Reshaping a minibinder against an Spx/MgsR family regulator

The target is an Spx/MgsR family transcriptional regulator from Eubacterium cellulosolvens.

Target sequence: MVKVYCDSECSTCRKALNWLDENRIDYTVIDIRENHPDEWTLRRWRKKSGLPLQRFFNTSSRRYREMGLSKKLQGMSEKEMYKLLASDGMLVSRPLVVTDHSVLAGFREAEWMNGEFDYLS

Starting binder sequence: MDEEELRRLTARALEILLERFPGKADVITAGVEEQYRIVRGAGEIRELRAVRARVISSFAGEEARAAFREWREALREIYRLHKRRRERRRR

Predicted starting complex, target first:
């Protein structure tokens, strides 16, 4: 089961969905704006991904820039980062791919080529 | 029965991949052979992914993208057979 949390108006999300289609990977799209993760979900996804928490921030967003997060995150504890991400779904990285065994944050083709998409399909 | 099917599917996958990527014959042959051994022994899925990752890492740029697609297509039926073999071992 491949779930893709994305924003249909995001060009990176469109690129990622096209990549999945070109590779014949079945998936379900979930609108991240209507289904943004809470703090508990983010902690589980981060653990499953093995990625640093910074990867879960949408660094391309206007909100990220307006808040000055590129500098502020350097002094922020992980507890504060989780609360911030959970408070504002526009700050959460997209696309996010959630499978039974892994989580991918953002569209990075090399990482996605090593992903667990075709387990049994 | 399943062994004969696995051998036929493996030979077909190898033929397809060698025709598409003749310059990578050694890495493809080694990868397909390792894939065969893992499937025959009902190995873990992560082992199959590791083989694919190693083979694809020998390619660059657009060729790596093509190799990723062609590998998955050529081995699709072998993956389906792997699922059936694992389900039977649980019995």
């Amino acid at each position: 089961m491949v779930k893709v949390y994305c924003d249909s108006e995001c060009s990176t999300c469109r690129k990622a969905l096209n990549w999945l289609d070109e590779n014949r990977i079945d998936y379900t799209v979930i609108d991240i704006r209507e289904n943004h993760p809470d703090e508990w979900t983010l902690r589980r996804w981060r653990k499953k991904s093995g990625l640093p928490l910074q990867r879960f921030f949408n660094t391309s967003s206007r909100r990220y820039r307006e808040m000055g997060l590129s500098k502020k995150l350097q002094g922020m504890s992980e507890k504060e980062m989780y609360k911030l991400l959970a408070s504002d779904g526009m700050l959460v990285s997209r696309p996010l791919v959630v499978t039974d065994h892994s989580v991918l944050a953002g569209f990075r083709e090399a990482e996605w080529m090593n992903g667990e998409f075709d387990y049994l399909s | 029965m399943d062994e004969e099917e696995l051998r036929r599917l493996t030979a077909r996958a190898l033929e397809i991949l060698l025709e598409r990527f003749p310059g990578k014959a050694d890495v493809i042959t080694a990868g397909v052979e390792e894939q065969y051994r893992i499937v025959r022994g009902a190995g873990e899925i992560r082992e199959l992914r590791a083989v694919r990752a190693r083979v694809i890492s020998s390619f660059a740029g657009e060729e790596a993208r093509a190799a990723f697609r062609e590998w998955r297509e050529a081995l699709r039926e072998i993956y389906r057979l792997h699922k059936r073999r694992r389900e039977r071992r649980r019995r």

Every structure and every change in binding described here is a computed prediction rather than a measurement.

Step 1 is F68Y, on the binder's fourth helix, where phenylalanine rests against the target's W19, N23 and M113. With F68Y, the binder is predicted to rank above the starting design, so it becomes the baseline, the best design so far, on which new replacements are tried. Tyrosine keeps the same partners, and the binder's R49 gains a salt bridge to target D118. A ring with a polar tip may suit this partly greasy, partly polar patch.

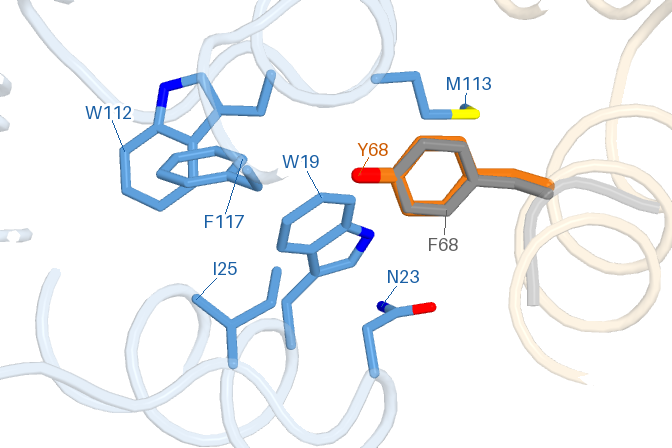
F68Y beside target W19, N23 and M113, with the old side chain gray, the new one orange and target residues blue. These views use one predicted model apiece and draw its polar contacts as dashes; a bond that most other predictions lack is treated as absent in the text.

Step 2 combines R49E/R69M/E73D. R49, on helix 3, lies against target E116 and pairs with D118. On helix 4, R69 grazes target E22 and N23, and E73 pairs with target R24. The predicted result is a large setback, and the baseline stays. No reliable bound arrangement emerges. Putting glutamate beside acidic target residues plausibly causes repulsion, but the three replacements cannot be judged separately.

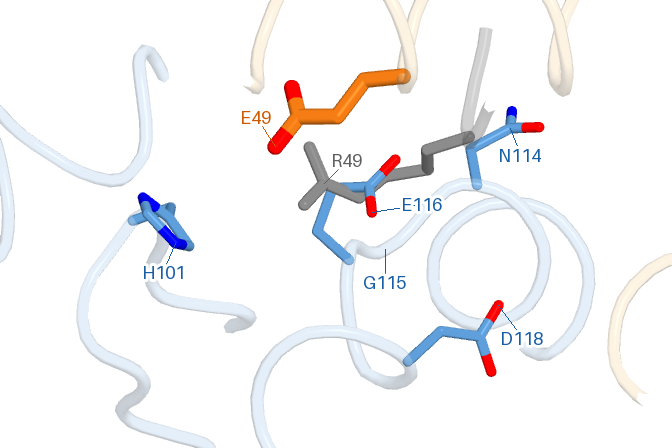
R49E near target E116 and D118.

Step 3 tries A64L on helix 4, where alanine only just reaches target M113. The variant is predicted to be better able to bind, and it becomes the baseline. Leucine settles against M113, while the binder's R52 gains a hydrogen bond to that residue's backbone and its Y79 meets target D118. The longer hydrophobic side chain probably fills space that alanine leaves open.

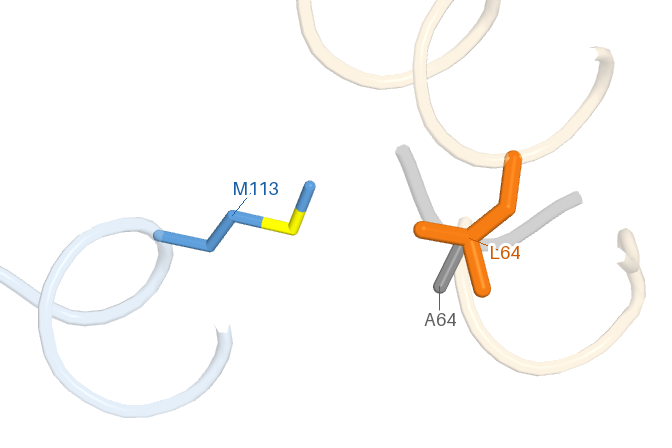
A64L next to target M113.

Step 4 makes the replacement I45F on helix 3, where isoleucine leans on target Y119. In this variant, the modelled binding is stronger than in the baseline, so F45 is carried forward with Y68 and L64. The partner is still Y119, although the binder's H82 loses its hydrogen bond to it. A broad aromatic ring may fit the tyrosine better than a branched chain does.

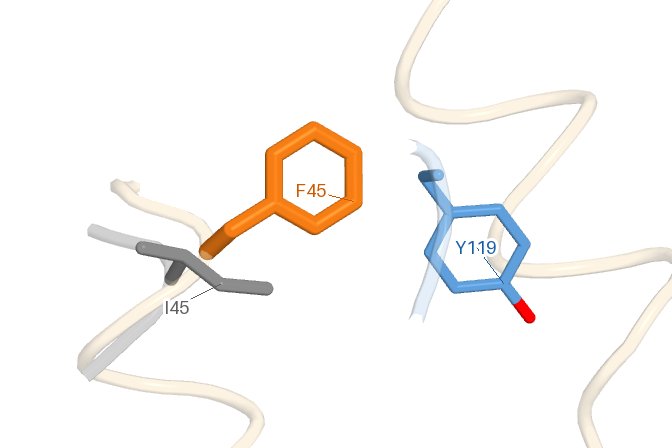
I45F alongside target Y119.

Step 5, Y68A, removes the ring that sits against target W19, N23 and M113. In the prediction, this renders the binder far less sticky, and Y68 stays. Alanine makes no lasting contact, and the binder's R72 loses its salt bridge to target D118. A methyl group seems much too small to cover this patch.

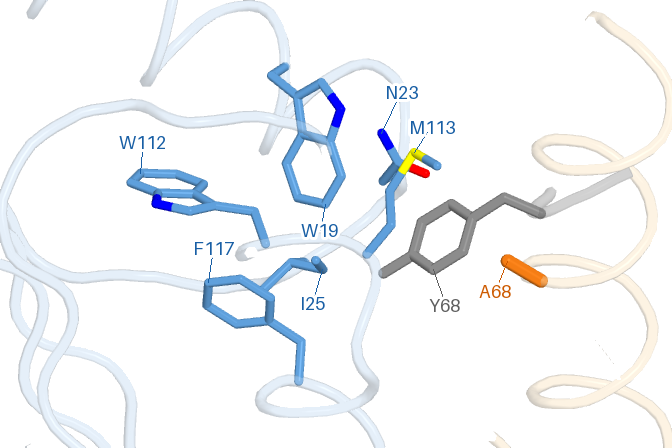
Y68A facing target W19, N23 and M113.

Step 6 is R52V on helix 3. The arginine hydrogen-bonds to the backbone of target M113 and forms a salt bridge with D118. If R52V goes ahead, the baseline is expected to be by far the better binder, so it is dropped. The variant has no dependable placement on the target. Valine is short and uncharged, and presumably can take over neither job.

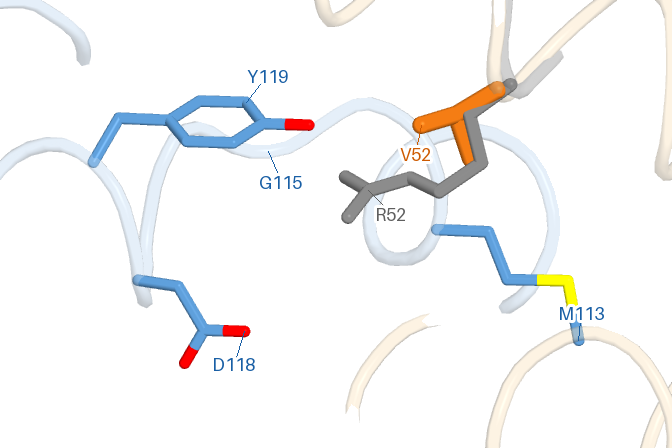
R52V with target M113 and D118.

Step 7 tests R49Y, replacing an arginine that currently rests on target E116. With R49Y, the binder is predicted to rank below the baseline, which keeps R49. Tyrosine touches both E116 and D118 on the target, but it offers these acids no positive charge, and that likely matters more than the added contact.

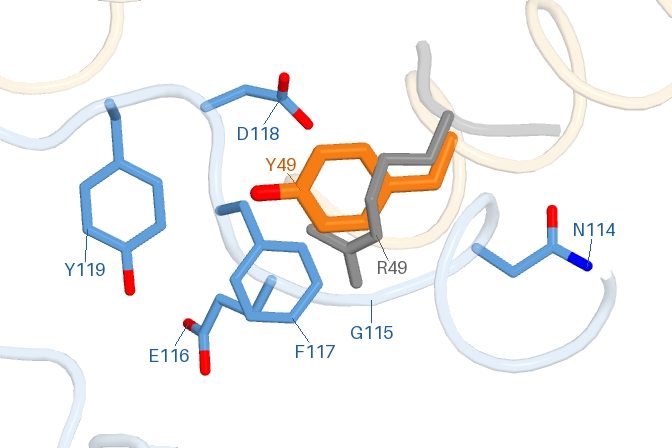
R49Y beside target E116 and D118.

Step 8, R52Y, puts a ring in place of the arginine that links to target D118 and the M113 backbone. The computed verdict is a major setback, leaving the baseline unchanged. No convincing complex is found. Since a large side chain fares poorly just as valine does, this position appears to need arginine's charge and hydrogen bonding more than bulk.

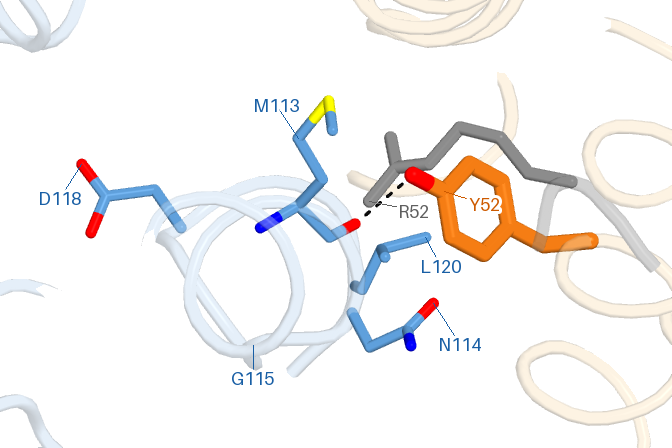
R52Y near target M113, G115 and D118.

Step 9 introduces Y68R where tyrosine covers target W19, N23 and M113. This is predicted to leave the binder much less able to bind, and it is set aside. The variant's position on the target is uncertain. Arginine has plenty of length, but its charge is probably unwelcome against tryptophan and methionine.

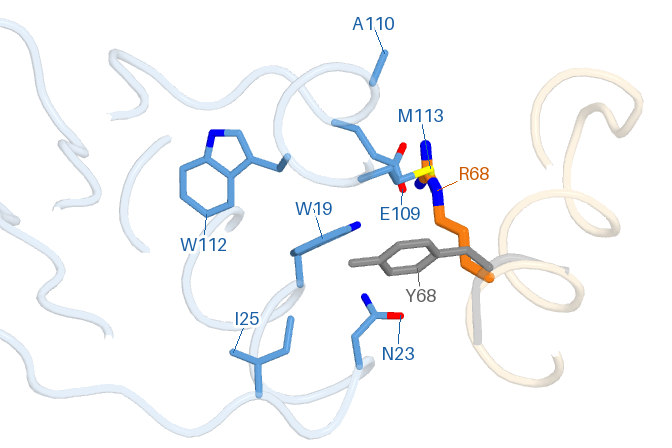
Y68R laid onto the earlier design's pose, with target W19, N23 and M113.

Step 10 is R72M on helix 4. The arginine hydrogen-bonds to the backbone of target N23, touches I25 and pairs with D118. In the R72M variant, predicted binding is far weaker than in the baseline, so R72 remains. Methionine contacts target F117 instead, and the binder's R49 picks up a salt bridge to D118. Apparently neither makes up for the lost polar links.

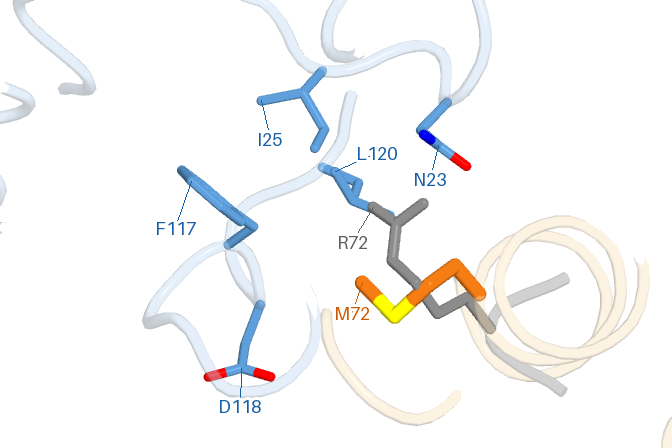
R72M among target N23, I25, F117 and D118.

Step 11 tries K83H farther along helix 4, where lysine merely brushes target Y119, L120 and S121. As modelled, the replacement makes the binder about as sticky as before, and the baseline keeps K83. Histidine lies against target Y119, and the binder's R49 and R72 gain hydrogen bonds to the target backbone. The contacts do not explain why no benefit follows.

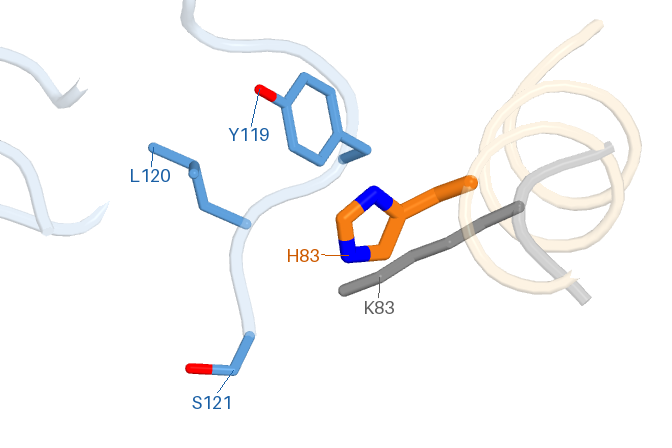
K83H by target Y119, L120 and S121.

Step 12, Y68L, offers a branched hydrophobic chain in place of the ring on target W19, N23 and M113. Were Y68L adopted, the predicted binding would fall far short of the baseline, so tyrosine stays. The binder finds no well-defined seat. Taken with the alanine and arginine results, this suggests that the patch wants a broad, flat ring and that greasiness alone is insufficient.

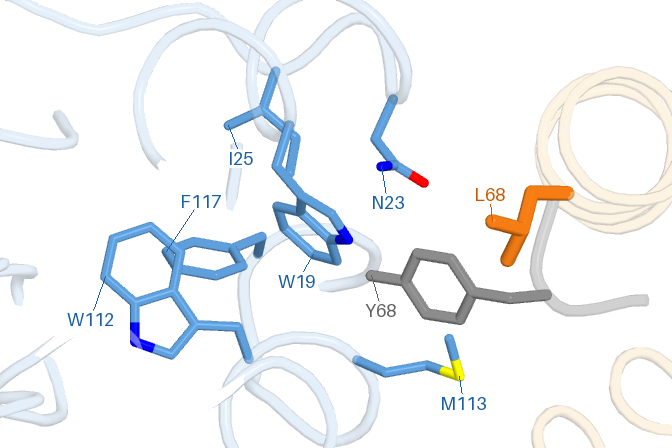
Y68L with target W19, N23 and M113.

Step 13 makes the replacement R72K, at the arginine that reaches target N23, I25 and D118. With R72K, the binder is expected to rank far below the baseline, and it is not kept. Lysine preserves the backbone hydrogen bond and the salt bridge, but leans on D118 rather than I25. That modest shift hardly explains so large a drop. Given the methionine result too, arginine's flat, charged tip may be what fits here.

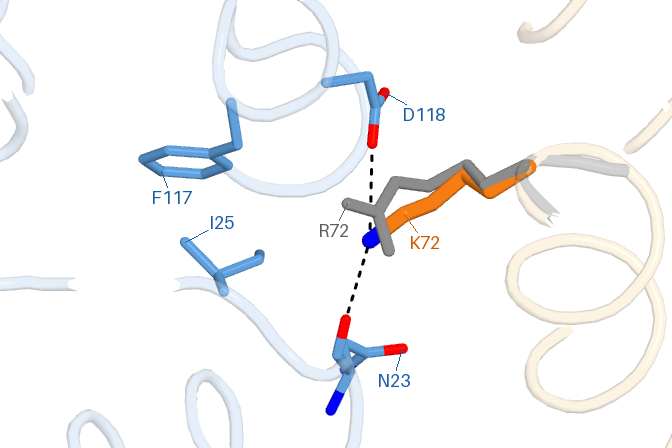
R72K near target N23, I25 and D118.

Step 14 combines R46E/L48M/Y79Q. R46 and L48, on helix 3, have no regular target partner, while Y79, on helix 4, rests on target D118 and Y119. The prediction amounts to a large setback, and none of the three is retained. E46 and M48 make no lasting contact, and Q79 only skims target D118 and L120. Contacts shift elsewhere too, with the binder's R72 losing its hydrogen bond to target N23. Loss of the Y79 ring is a plausible cause, though it is not tested alone.

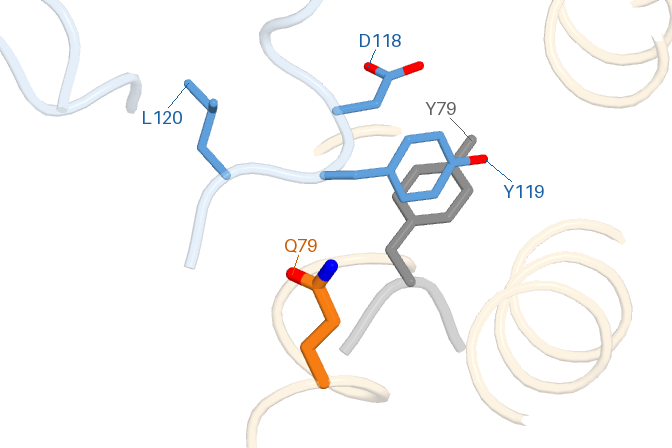
Y79Q with target D118, Y119 and L120, the old binder laid onto the new pose.

Step 15 combines L48M/S58E on helix 3 with R85I on helix 4. None of the old residues consistently touches the target. The L48M/S58E/R85I variant is predicted to be better able to bind, and it becomes the baseline. M48 grazes target Y119, while E58 and I85 have no lasting partners. The binder's R49 gains a hydrogen bond to the target's N114 backbone and a salt bridge to E116, and its H82 regains the hydrogen bond to target Y119. The benefit may be indirect, and no single replacement can claim it.

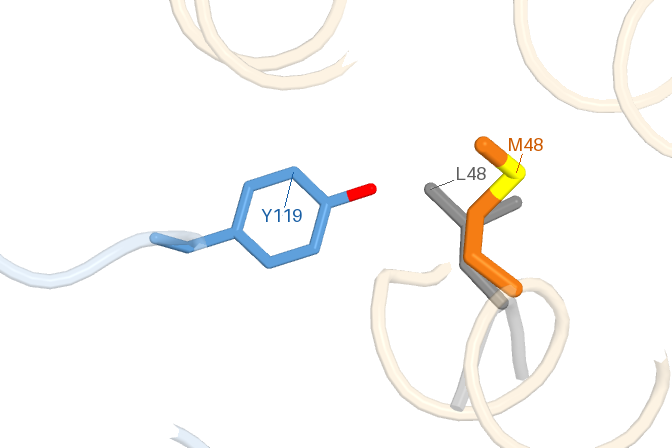
L48M next to target Y119.

Step 16 is F45R, replacing the ring that lies against target Y119. In this variant, the computed hold on the target is far weaker than the baseline's, so F45 stays. Arginine still touches Y119 and adds a hydrogen bond to target H101 and a salt bridge to E116. However, the binder's R65 leaves target M113, and its K83 loses a hydrogen bond to the Y119 backbone. The new polar links may pull the binder away from a better, nonpolar fit.

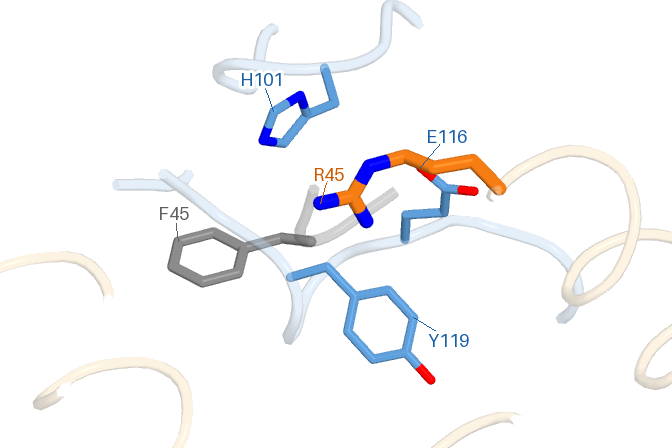
F45R with target H101, E116 and Y119, the old binder laid onto the new pose.

Step 17 brings together R52Y/R65P/Y79D. R52 links to target M113 and D118, R65 on helix 4 pairs with target E109 and touches M113, and Y79 rests on target D118 and Y119. In the prediction, the set renders the binder far less sticky, and it is discarded. No trustworthy arrangement appears. R52Y is already costly alone, while proline may disrupt the helix and aspartate may repel target D118.

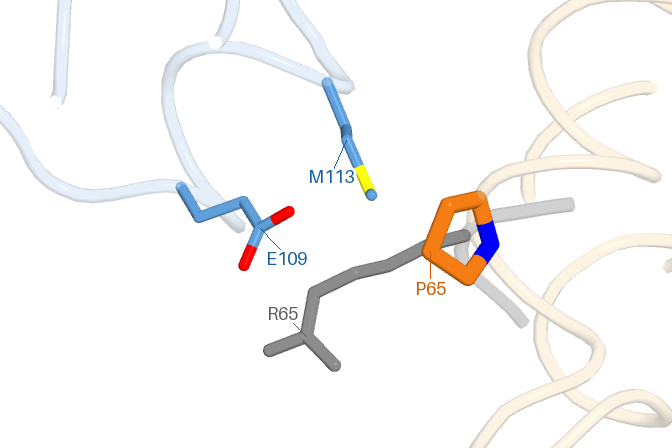
R65P laid onto the earlier design's pose, with target E109 and M113.

Step 18 tests R49H/R52N/R72E. Each arginine hydrogen-bonds to the target backbone and pairs with a target acid, R49 with E116 and the others with D118. If these replacements go ahead, the baseline is expected to be much the better binder, so it stands. The variant cannot be placed with confidence. Removing positive charges and adding a negative one probably spoils the match to this acidic stretch, though each replacement's share is unknown.

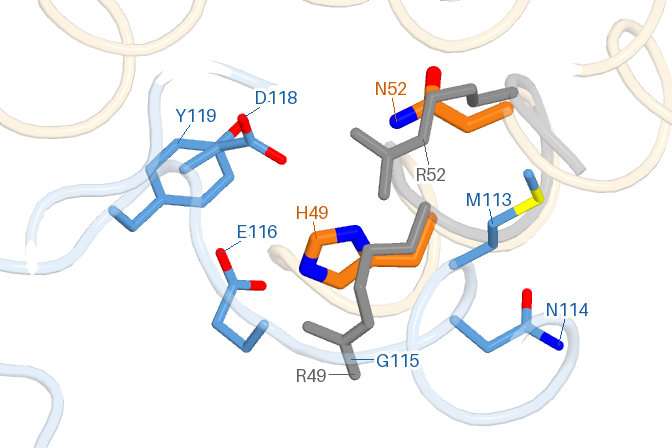
R49H and R52N laid onto the earlier design's pose, with target M113, N114, E116 and D118.

Step 19 tries H82M on helix 4, where histidine both touches and hydrogen-bonds to target Y119. With H82M, the binder is predicted to rank below the baseline, and H82 is kept. Methionine has no lasting target contact, and the binder's R49 loses its salt bridge to target E116. Histidine's polar ring likely secures Y119 in a way that a flexible, nonpolar chain cannot.

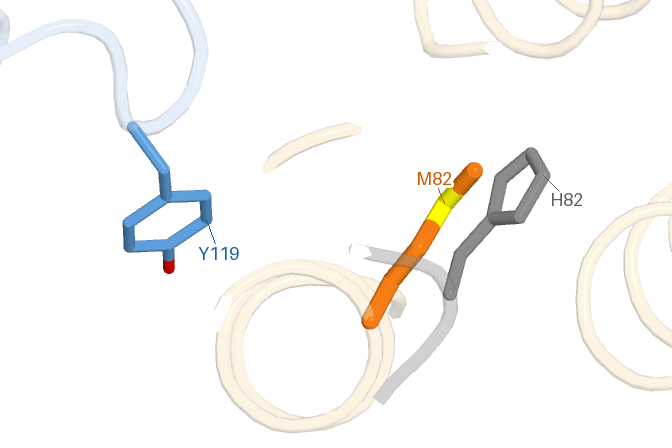
H82M beside target Y119.

The best design overall comes from step 15 and carries I45F/L48M/S58E/A64L/F68Y/R85I. It is predicted to bind far better than the starting design, and its interface is modelled with confidence.

Final binder sequence: MDEEELRRLTARALEILLERFPGKADVITAGVEEQYRIVRGAGEFREMRAVRARVISEFAGEELRAAYREWREALREIYRLHKRIRERRRR

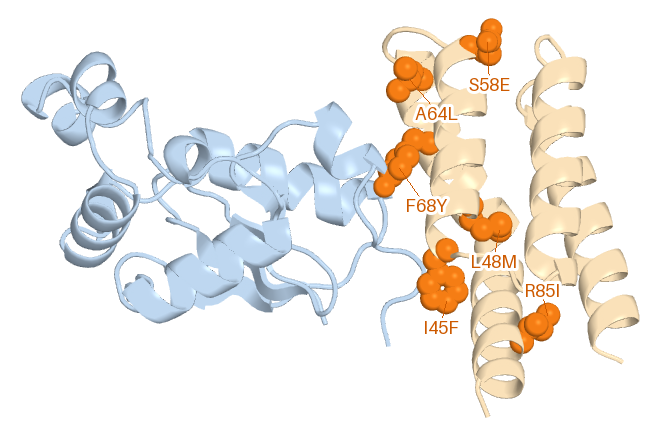
The whole final complex, with the target pale blue, the binder pale orange and side chains that differ from the start as orange spheres.

For this target, the predictions favor a binder that meets acidic residues with arginines. R52 and R72 both pair with target D118 while hydrogen-bonding to the target backbone, and every replacement tried at either is very costly, even lysine at 72. R49 plays a similar part at target E116. The binder's R65 and E73 add salt bridges to target E109 and R24 respectively, although neither is tested alone.

Around those charges, the predictions favor well-fitted rings and hydrophobic side chains. Binder position 68 needs an aromatic ring against target W19, N23 and M113, with tyrosine ahead of phenylalanine, and leucine at 64 suits the same methionine. Target Y119 is best served by phenylalanine at 45 and a hydrogen-bonding histidine at 82, with the binder's Y79 and K83 alongside.

The changes to avoid are removing the interface arginines, placing acids opposite target E116 and D118, giving up the ring at 68 and putting arginine at 45. Extra contacts alone are a poor guide, since several variants gain them with no improvement in predicted binding.